The target is the growth inhibitor PemK from Pseudoroseomonas rhizosphaerae.

Target sequence: MFRYDYLWAREEASGNRRGLKQRPSCVILALGAGQAVYLAISHEPPREGQVAVEIPPEVRTIAGLDGARQWVVVSEFNFDRHGPRLVAIPGRRGQKRYGTLPPSFFEEVKSAFLAQRKAGTQKKVDRTKDAA

Starting nanobody, numbered sequentially along the chain: QVQLQESGGGLVQAGGSLRVSCAASGRTLSTFTMAWFRQAPGKEREFLAAMNSDGRTKYGDSVRGRFTISRDYAKNSVDLQLDGLRPEDTAVYYCAATRVTVNLDGEEFYYYWGQGTQVTVSS

Modelled complex:
Amino acid sequence: MFRYDYLWAREEASGNRRGLKQRPSCVILALGAGQAVYLAISHEPPREGQVAVEIPPEVRTIAGLDGARQWVVVSEFNFDRHGPRLVAIPGRRGQKRYGTLPPSFFEEVKSAFLAQRKAGTQKKVDRTKDAA
Amino acid sequence: QVQLQESGGGLVQAGGSLRVSCAASGRTLSTFTMAWFRQAPGKEREFLAAMNSDGRTKYGDSVRGRFTISRDYAKNSVDLQLDGLRPEDTAVYYCAATRVTVNLDGEEFYYYWGQGTQVTVSS
Repeated sequence: MFRYDYLWAREEASGNRRGLKQRPSCVILALGAGQAVYLAISHEPPREGQVAVEIPPEVRTIAGLDGARQWVVVSEFNFDRHGPRLVAIPGRRGQKRYGTLPPSFFEEVKSAFLAQRKAGTQKKVDRTKDAA
Repeated sequence: QVQLQESGGGLVQAGGSLRVSCAASGRTLSTFTMAWFRQAPGKEREFLAAMNSDGRTKYGDSVRGRFTISRDYAKNSVDLQLDGLRPEDTAVYYCAATRVTVNLDGEEFYYYWGQGTQVTVSS
């Protein structure tokens, strides 16, 4: 997981090309040509129309997240080059990477992401053409 | 790791009632959405009922008003009360669980599944 300048679909629809906040984000797919799919992690319960997977307390600890309730949003994603929009985690000496999700939880997130794709309701934010 | 075990299946006469139960491991009831599905031979899996961790429920159209989902936090179980049973209710009944927050009726969102319990309704 990385700290990433995640752009919500609703922010993009309002004309923004940068997220209002940087946040922990899950790389669900690493693609060819240095491209990746990012899923946002949020402290807010999913809004109407969002689908998310709650992160259990023990997983939050392993991943280096804080102890508050948090969700991986699977109903939308950012498609981007890996690197340009990664940002340093405050207080971690320029480190951009959080901990790794346990394999069993990562598979739950991956399963939910793929189910959302099959439903045809996922929102894609394409950032591969944005300036570095 | 979530483990689910169904019980309470069996043979019942048409018009009768049966209660199927799903024992869950760990803290599953407090953090998961739990659901019941069924599958008859040669048919697609059918959604019956679900309850999220907040107690919100959803029922399949074919069973609304006849089946009731409930939770027993003390026993760490999710039960389905089957009333007004008909021969067409004959199937294997499956318990399922997920941490997904919505789409309670989509079987694709359930990651954890039990082995199933047979319910047979005779005329």

All structures here are computed, and every verdict on binding comes from assessing those models rather than from measurement.

## Design 1: F32->K

Replacing F32 in the nanobody's CDR1 with lysine lowers predicted affinity. The phenylalanine has no consistent contact with the target, and with lysine the complex cannot be modelled reliably, so the contacts do not explain the loss. The starting sequence remains the template, the best design so far and the one on which the next is built.

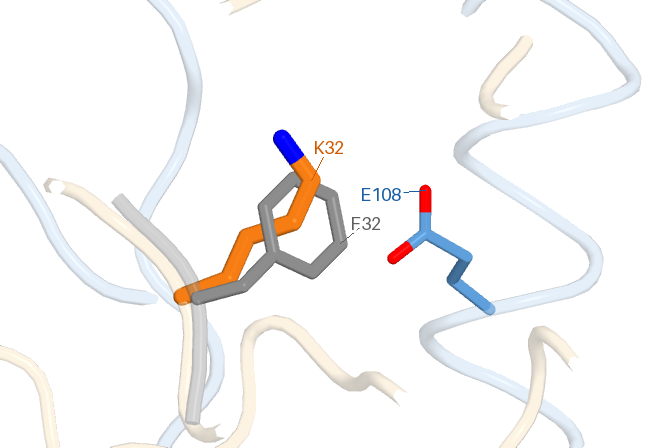
F32->K near target E108, with the old side chain in gray, the new one in orange and target residues in blue. Only one of the repeated predictions is pictured each time, with dashes for its possible hydrogen bonds; the text goes by what most predictions agree on, which may be fewer bonds.

## Design 2: S53->R

With S53->R in CDR2, predicted affinity is higher. Serine makes no lasting contact, whereas arginine lies against target E54 and R69 and forms a salt bridge with E54. Binder T31 also gains contact with target P56. The new charge pair and added packing appear to outweigh any repulsion from R69. This design becomes the template.

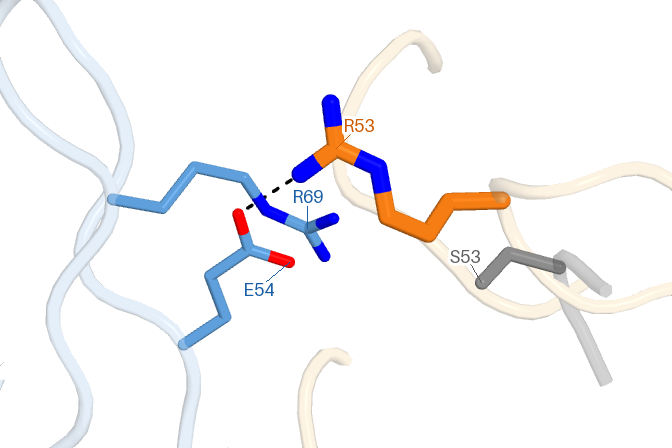
S53->R with target E54 and R69.

## Design 3: R53->Y

Tyrosine in place of the new arginine gives much lower predicted affinity. The model no longer settles on a dependable binding arrangement. Tyrosine is large but uncharged and cannot reproduce the salt bridge to target E54, which suggests that bulk alone is insufficient here. R53 stays.

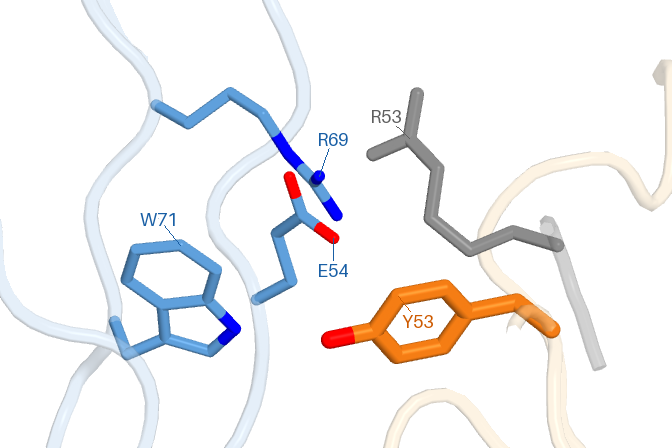
R53->Y with target E54, R69 and W71.

## Design 4: V102->I

Predicted affinity is essentially unchanged by V102->I in CDR3. Both branched, nonpolar side chains rest on target V51, and the extra carbon of isoleucine finds no new partner. The template keeps valine.

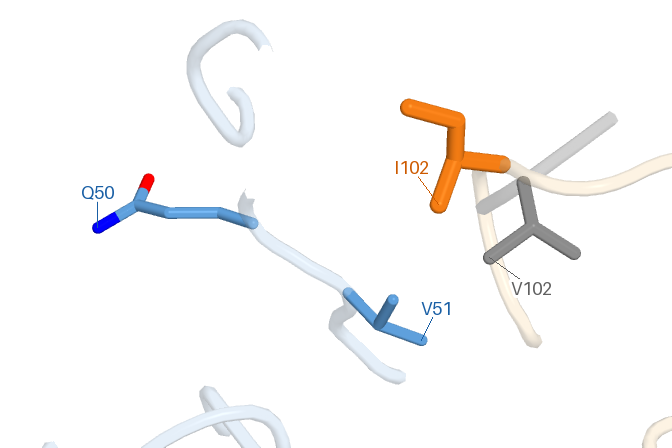
V102->I with target Q50 and V51.

## Design 5: Y111->M

The CDR3 replacement Y111->M leaves predicted affinity about level. Tyrosine lies along target E107, E108 and S111, while methionine retains only the two glutamates. Elsewhere, binder R99 gains packing with target E108 and binder T101 with target W71, but binder R53 loses its packing with target E54. These shifts may offset one another, and methionine is not adopted.

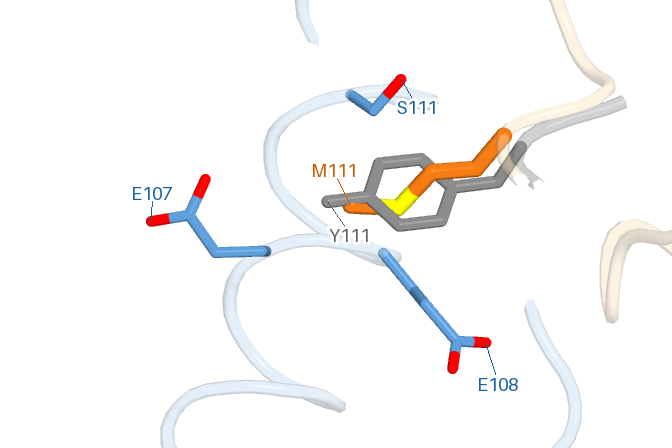
Y111->M with target E107, E108 and S111.

## Design 6: V100->P

For V100->P in CDR3, predicted affinity is far lower. Valine only grazes target V51, A52, V53 and A112, yet the proline variant cannot be placed on the target with confidence. Proline restricts the backbone and lacks an amide hydrogen, so it may distort the stretch where binder T101 hydrogen-bonds to target A52. The template is unchanged.

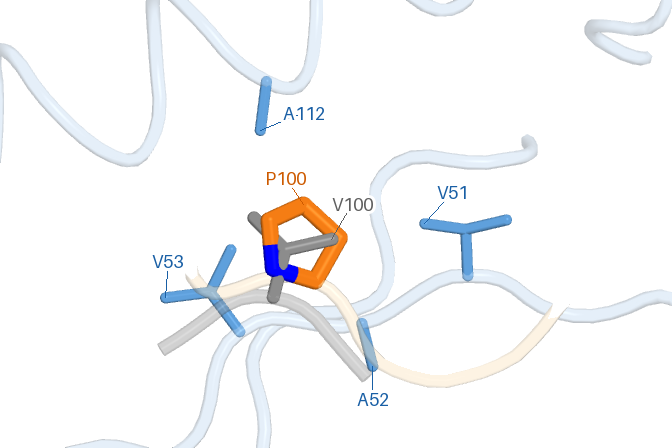
V100->P with target V51, A52, V53 and A112.

## Design 7: D54->E and Y111->G

Together, D54->E in CDR2 and Y111->G in CDR3 lower predicted affinity sharply, and no reliable complex emerges. In the template, binder D54 forms a salt bridge with target R69, and binder Y111 covers target E107, E108 and S111. Glutamate keeps the charge but lengthens its reach, while glycine removes a side chain altogether. Either could be responsible, and neither is kept.

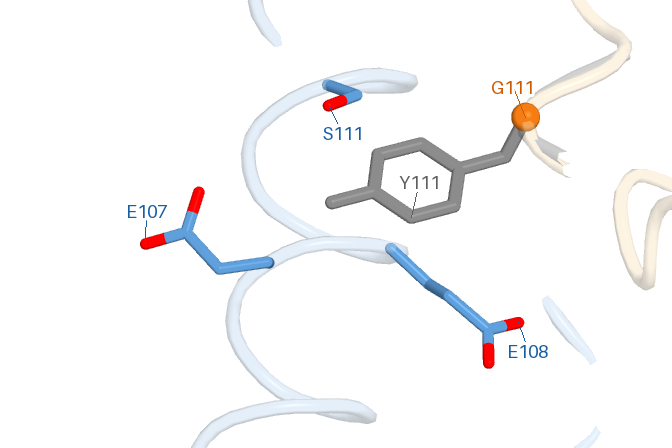
Y111->G with target E107, E108 and S111.

## Design 8: R53->S and Y111->F

Predicted affinity is much lower when R53->S accompanies Y111->F. The binder's placement becomes uncertain. Returning to serine gives up the arginine that bridges to target E54, so some loss is expected from design 2. Phenylalanine keeps the ring that lies by target E107, E108 and S111 but lacks the hydroxyl, and its share of the loss is unclear. Both replacements are dropped.

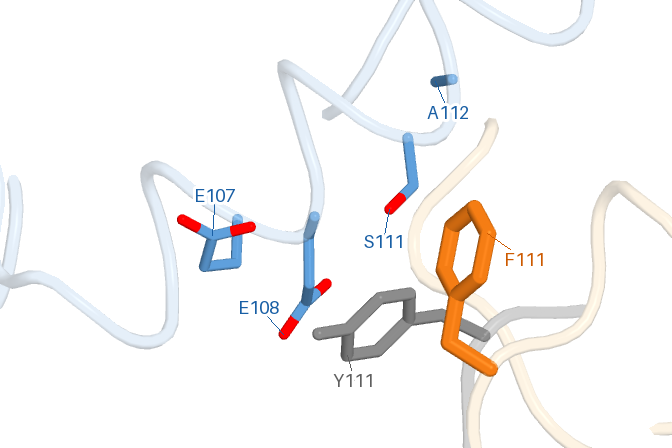
Y111->F with target E107, E108, S111 and A112.

## Design 9: D54->Y and Y112->F

Combining D54->Y with the CDR3 replacement Y112->F gives far lower predicted affinity and no trustworthy model of the complex. Tyrosine at binder position 54 has no charge to pair with target R69, and phenylalanine at 112 lacks the hydroxyl for hydrogen bonding to target E108. Two polar links are removed at once, so their costs cannot be separated. The template stands.

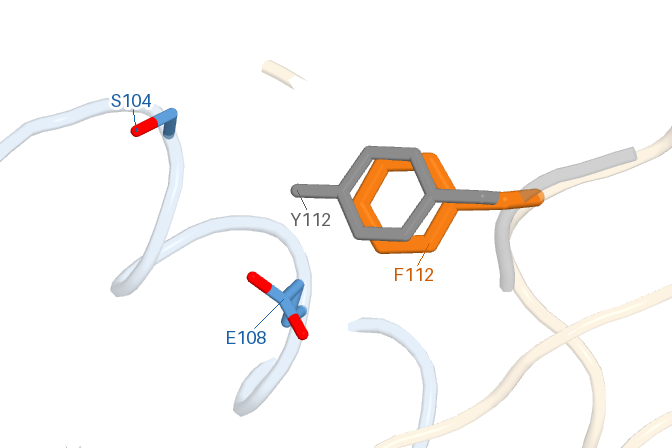
Y112->F with target S104 and E108.

## Design 10: Y111->H

Predicted affinity is higher with Y111->H. Histidine lies against target E108 alone, where tyrosine also reaches E107 and S111, so the contacts do not account for the gain. A smaller polar ring may simply suit this acidic stretch of helix better. H111 joins R53 in the template.

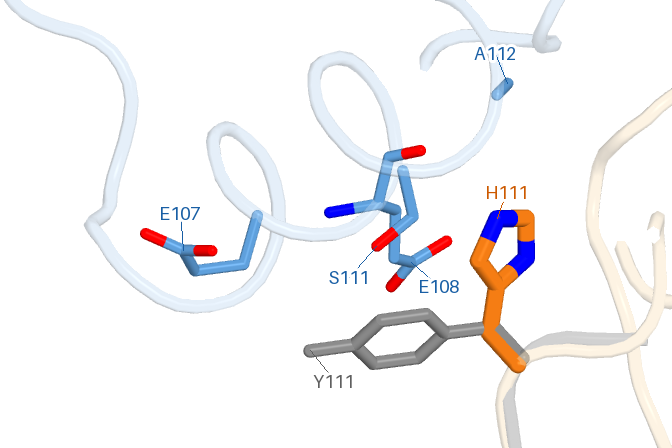
Y111->H with target E107, E108, S111 and A112.

## Design 11: V100->I

The replacement V100->I results in lower predicted affinity. Isoleucine presses on target A112, which valine merely brushes. However, binder T101 loses a hydrogen bond to the backbone of target A52, and binder F109 loses contact with target A115 and Q116. The larger side chain seems to gain its contact by displacing other parts of CDR3, so valine is retained.

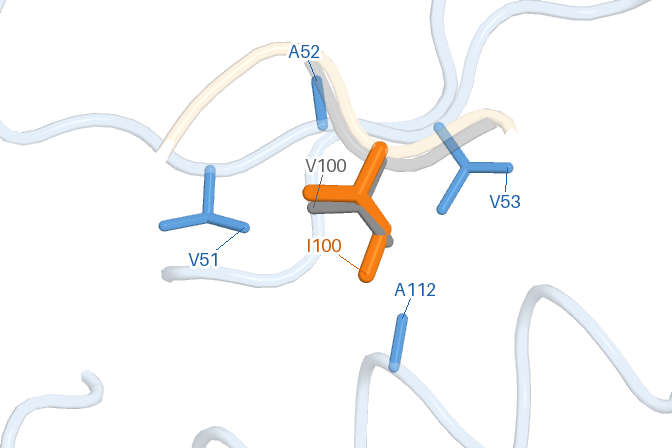
V100->I with target V51, A52, V53 and A112.

## Design 12: F32->L and G106->N

Pairing F32->L in CDR1 with G106->N in CDR3 raises predicted affinity. In this template binder F32 just skims target E108, while L32 has no persistent contact, and neither residue at 106 has one. The gains appear elsewhere in CDR1, where T28 meets target P56 and E58, and T31 meets target E54. An indirect shift of the loop is plausible, though neither replacement can be credited alone. Both enter the template.

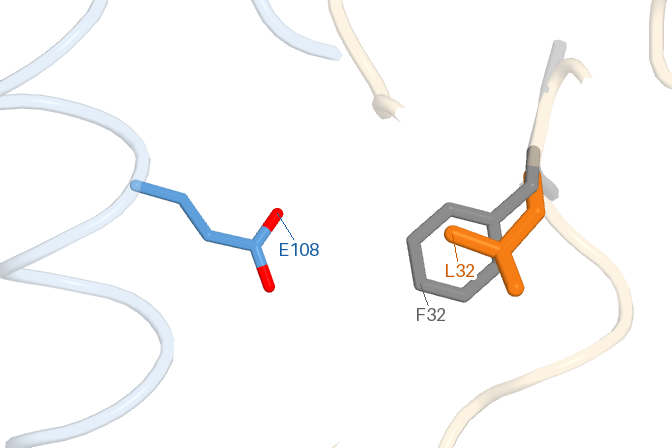
F32->L near target E108.

## Design 13: D54->Q and Y112->F

With D54->Q and Y112->F, predicted affinity is lower. Neutral glutamine makes only marginal contact with target R69 in place of aspartate's salt bridge. Phenylalanine still rests on target E108 but loses the hydrogen bond, and binder T101 no longer packs with target W71. As in design 9, the loss of two polar links probably matters, in unknown proportions. The pair is not carried forward.

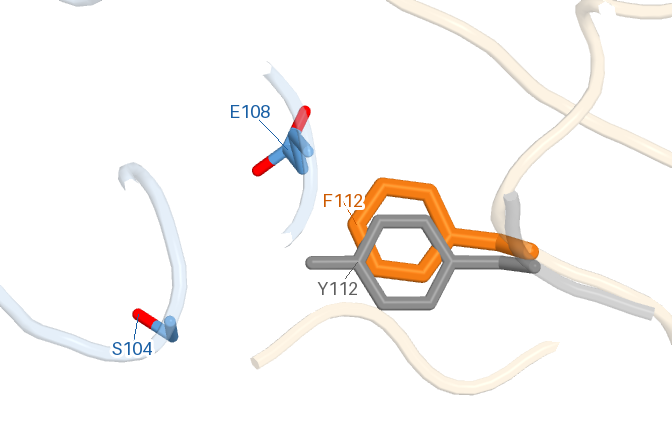
Y112->F with target S104 and E108.

## Design 14: T101->L

Leucine in place of T101 in CDR3 gives lower predicted affinity. It keeps the main-chain hydrogen bond with target A52 and the contact with W71, and adds packing against P46. It cannot, however, supply the hydrogen bond from threonine's hydroxyl to the A52 backbone, and binder R99 also loses contact with target F105. The added nonpolar surface apparently fails to repay these losses. T101 stays.

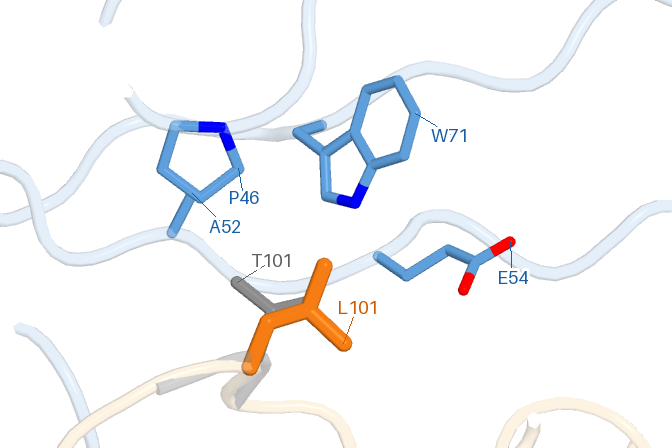
T101->L with target P46, A52, E54 and W71.

## Design 15: F109->L

There is little difference in predicted affinity after F109->L in CDR3. Phenylalanine spans target V51, A112 and A115, whereas leucine reaches only V51. This suggests that the ring's nonpolar contacts with the two alanines contribute little by themselves. The template keeps phenylalanine.

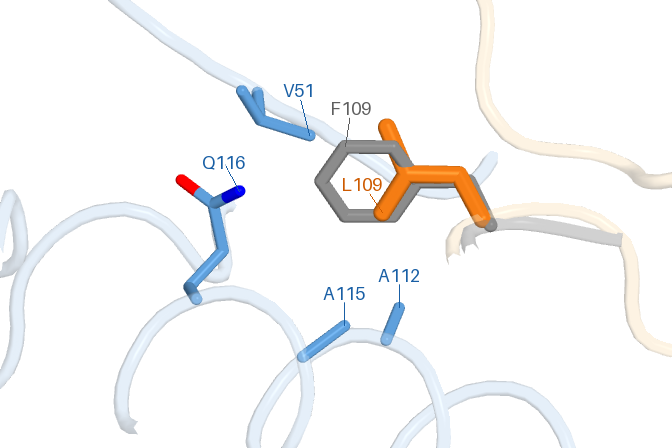
F109->L with target V51, A112, A115 and Q116.

## Design 16: R99->H and E108->D

Predicted affinity falls when R99->H and E108->D are made together in the binder's CDR3. Histidine preserves arginine's main-chain hydrogen bond with target E54 and its packing with P56, F105 and E108, but trades the salt bridge to target E108 for hydrogen bonds. Binder D108 still pairs with target K118, without the packing of the longer glutamate. Binder T28 loses target E58, and binder T101 exchanges packing with target W71 for a hydrogen bond. The lost salt bridge is a plausible cause but is not isolated, and neither replacement is kept.

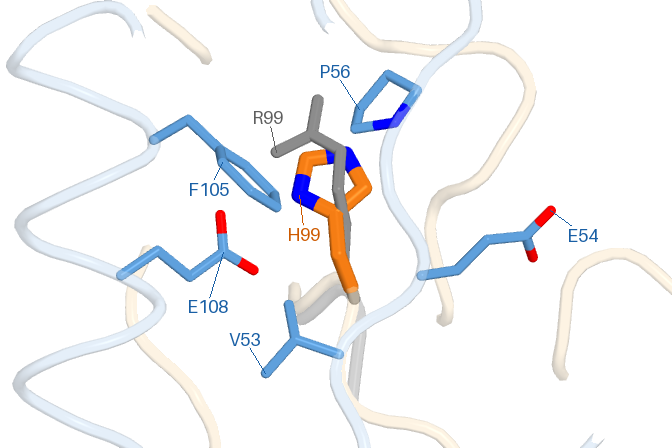
R99->H with target V53, E54, P56, F105 and E108.

## Design 17: S30->T and F109->Y

The combination of S30->T in CDR1 and F109->Y in CDR3 has higher predicted affinity. Threonine lightly touches target P56 as well as the P57 that serine grazes. Tyrosine keeps contact with target V51 and A115, gives up A112, and both lies against and hydrogen-bonds to Q116. That bond is an appealing explanation, although T30 may also contribute. This design becomes the template.

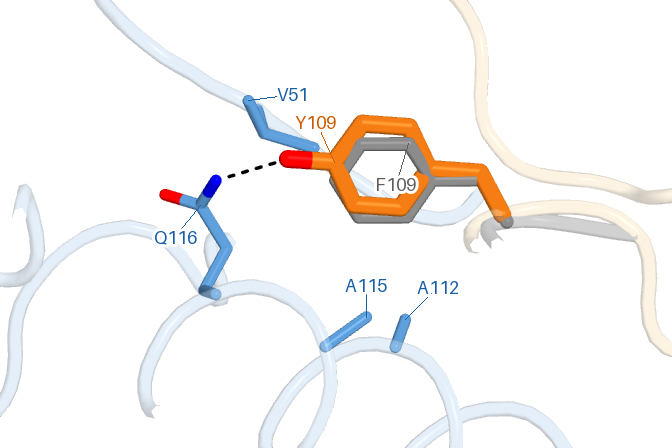
F109->Y with target V51, A112, A115 and Q116.

## Design 18: R53->H and Y112->E

Introducing R53->H with Y112->E makes predicted affinity far lower. Neither new side chain holds a contact with the target. The salt bridge from binder position 53 to target E54 disappears, as do the hydrogen bond and packing from 112 to target E108, and binder H111 loses target E107. Histidine is shorter than arginine and mostly neutral, while glutamate may be repelled by target E108. Both plausibly contribute, and neither is adopted.

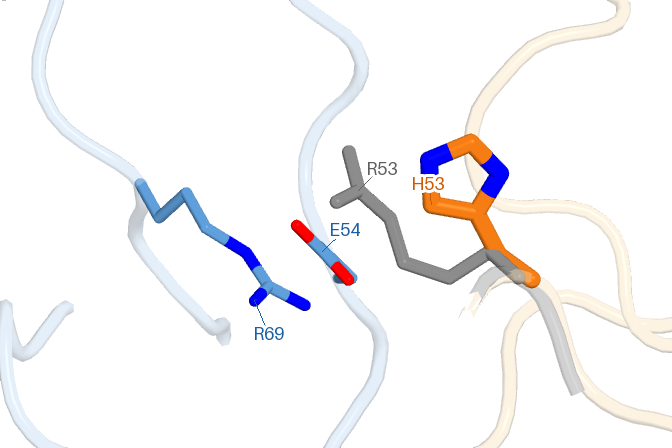
R53->H with target E54 and R69.

## What PemK asks of a binder

The best overall is design 17, which carries S30->T, F32->L, S53->R, G106->N, F109->Y and Y111->H. Its interface is modelled with confidence, and its predicted affinity is far higher than that of the starting nanobody.

Final sequence: QVQLQESGGGLVQAGGSLRVSCAASGRTLTTLTMAWFRQAPGKEREFLAAMNRDGRTKYGDSVRGRFTISRDYAKNSVDLQLDGLRPEDTAVYYCAATRVTVNLDNEEYYHYWGQGTQVTVSS

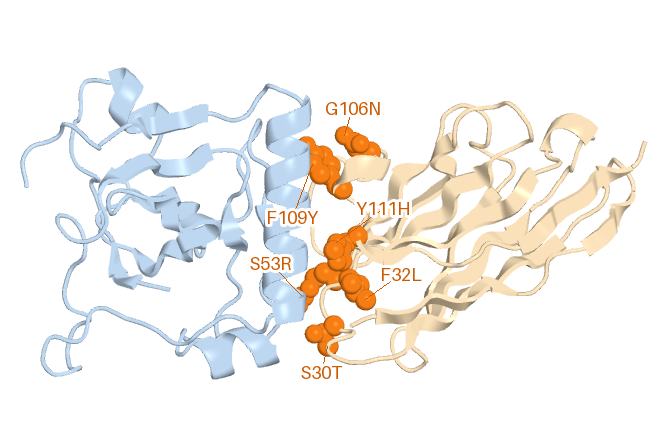
The whole final complex, with the target in pale blue, the binder in pale orange and side chains that differ from the start as orange spheres.

The predictions favor complementary charges in CDR2, with binder R53 facing target E54 and binder D54 facing target R69. In CDR3, binder R99 pairs with target E108, and binder E108 with target K118. Of these, only R53 is tested on its own.

Binder R99 and T101 hold the target's strand through main-chain hydrogen bonds to E54 and A52. Here the models favor a compact valine at 100, threonine's hydroxyl at 101, and valine or isoleucine at 102 against target V51. Along the target's helix they favor rings able to hydrogen-bond: binder Y109 to target Q116, binder H111 to target S111 in the final model, and binder Y112 to target E108. In CDR1, T28 and T31 add packing against target P56 and E54.

The predictions argue against lysine at binder position 32, tyrosine at 53, proline or isoleucine at 100, and leucine at 101. They also caution against altering D54, R99 or Y112, although that evidence comes only from paired replacements. Across these designs, extra nonpolar contact is not predicted to help when it comes at the cost of a hydrogen bond.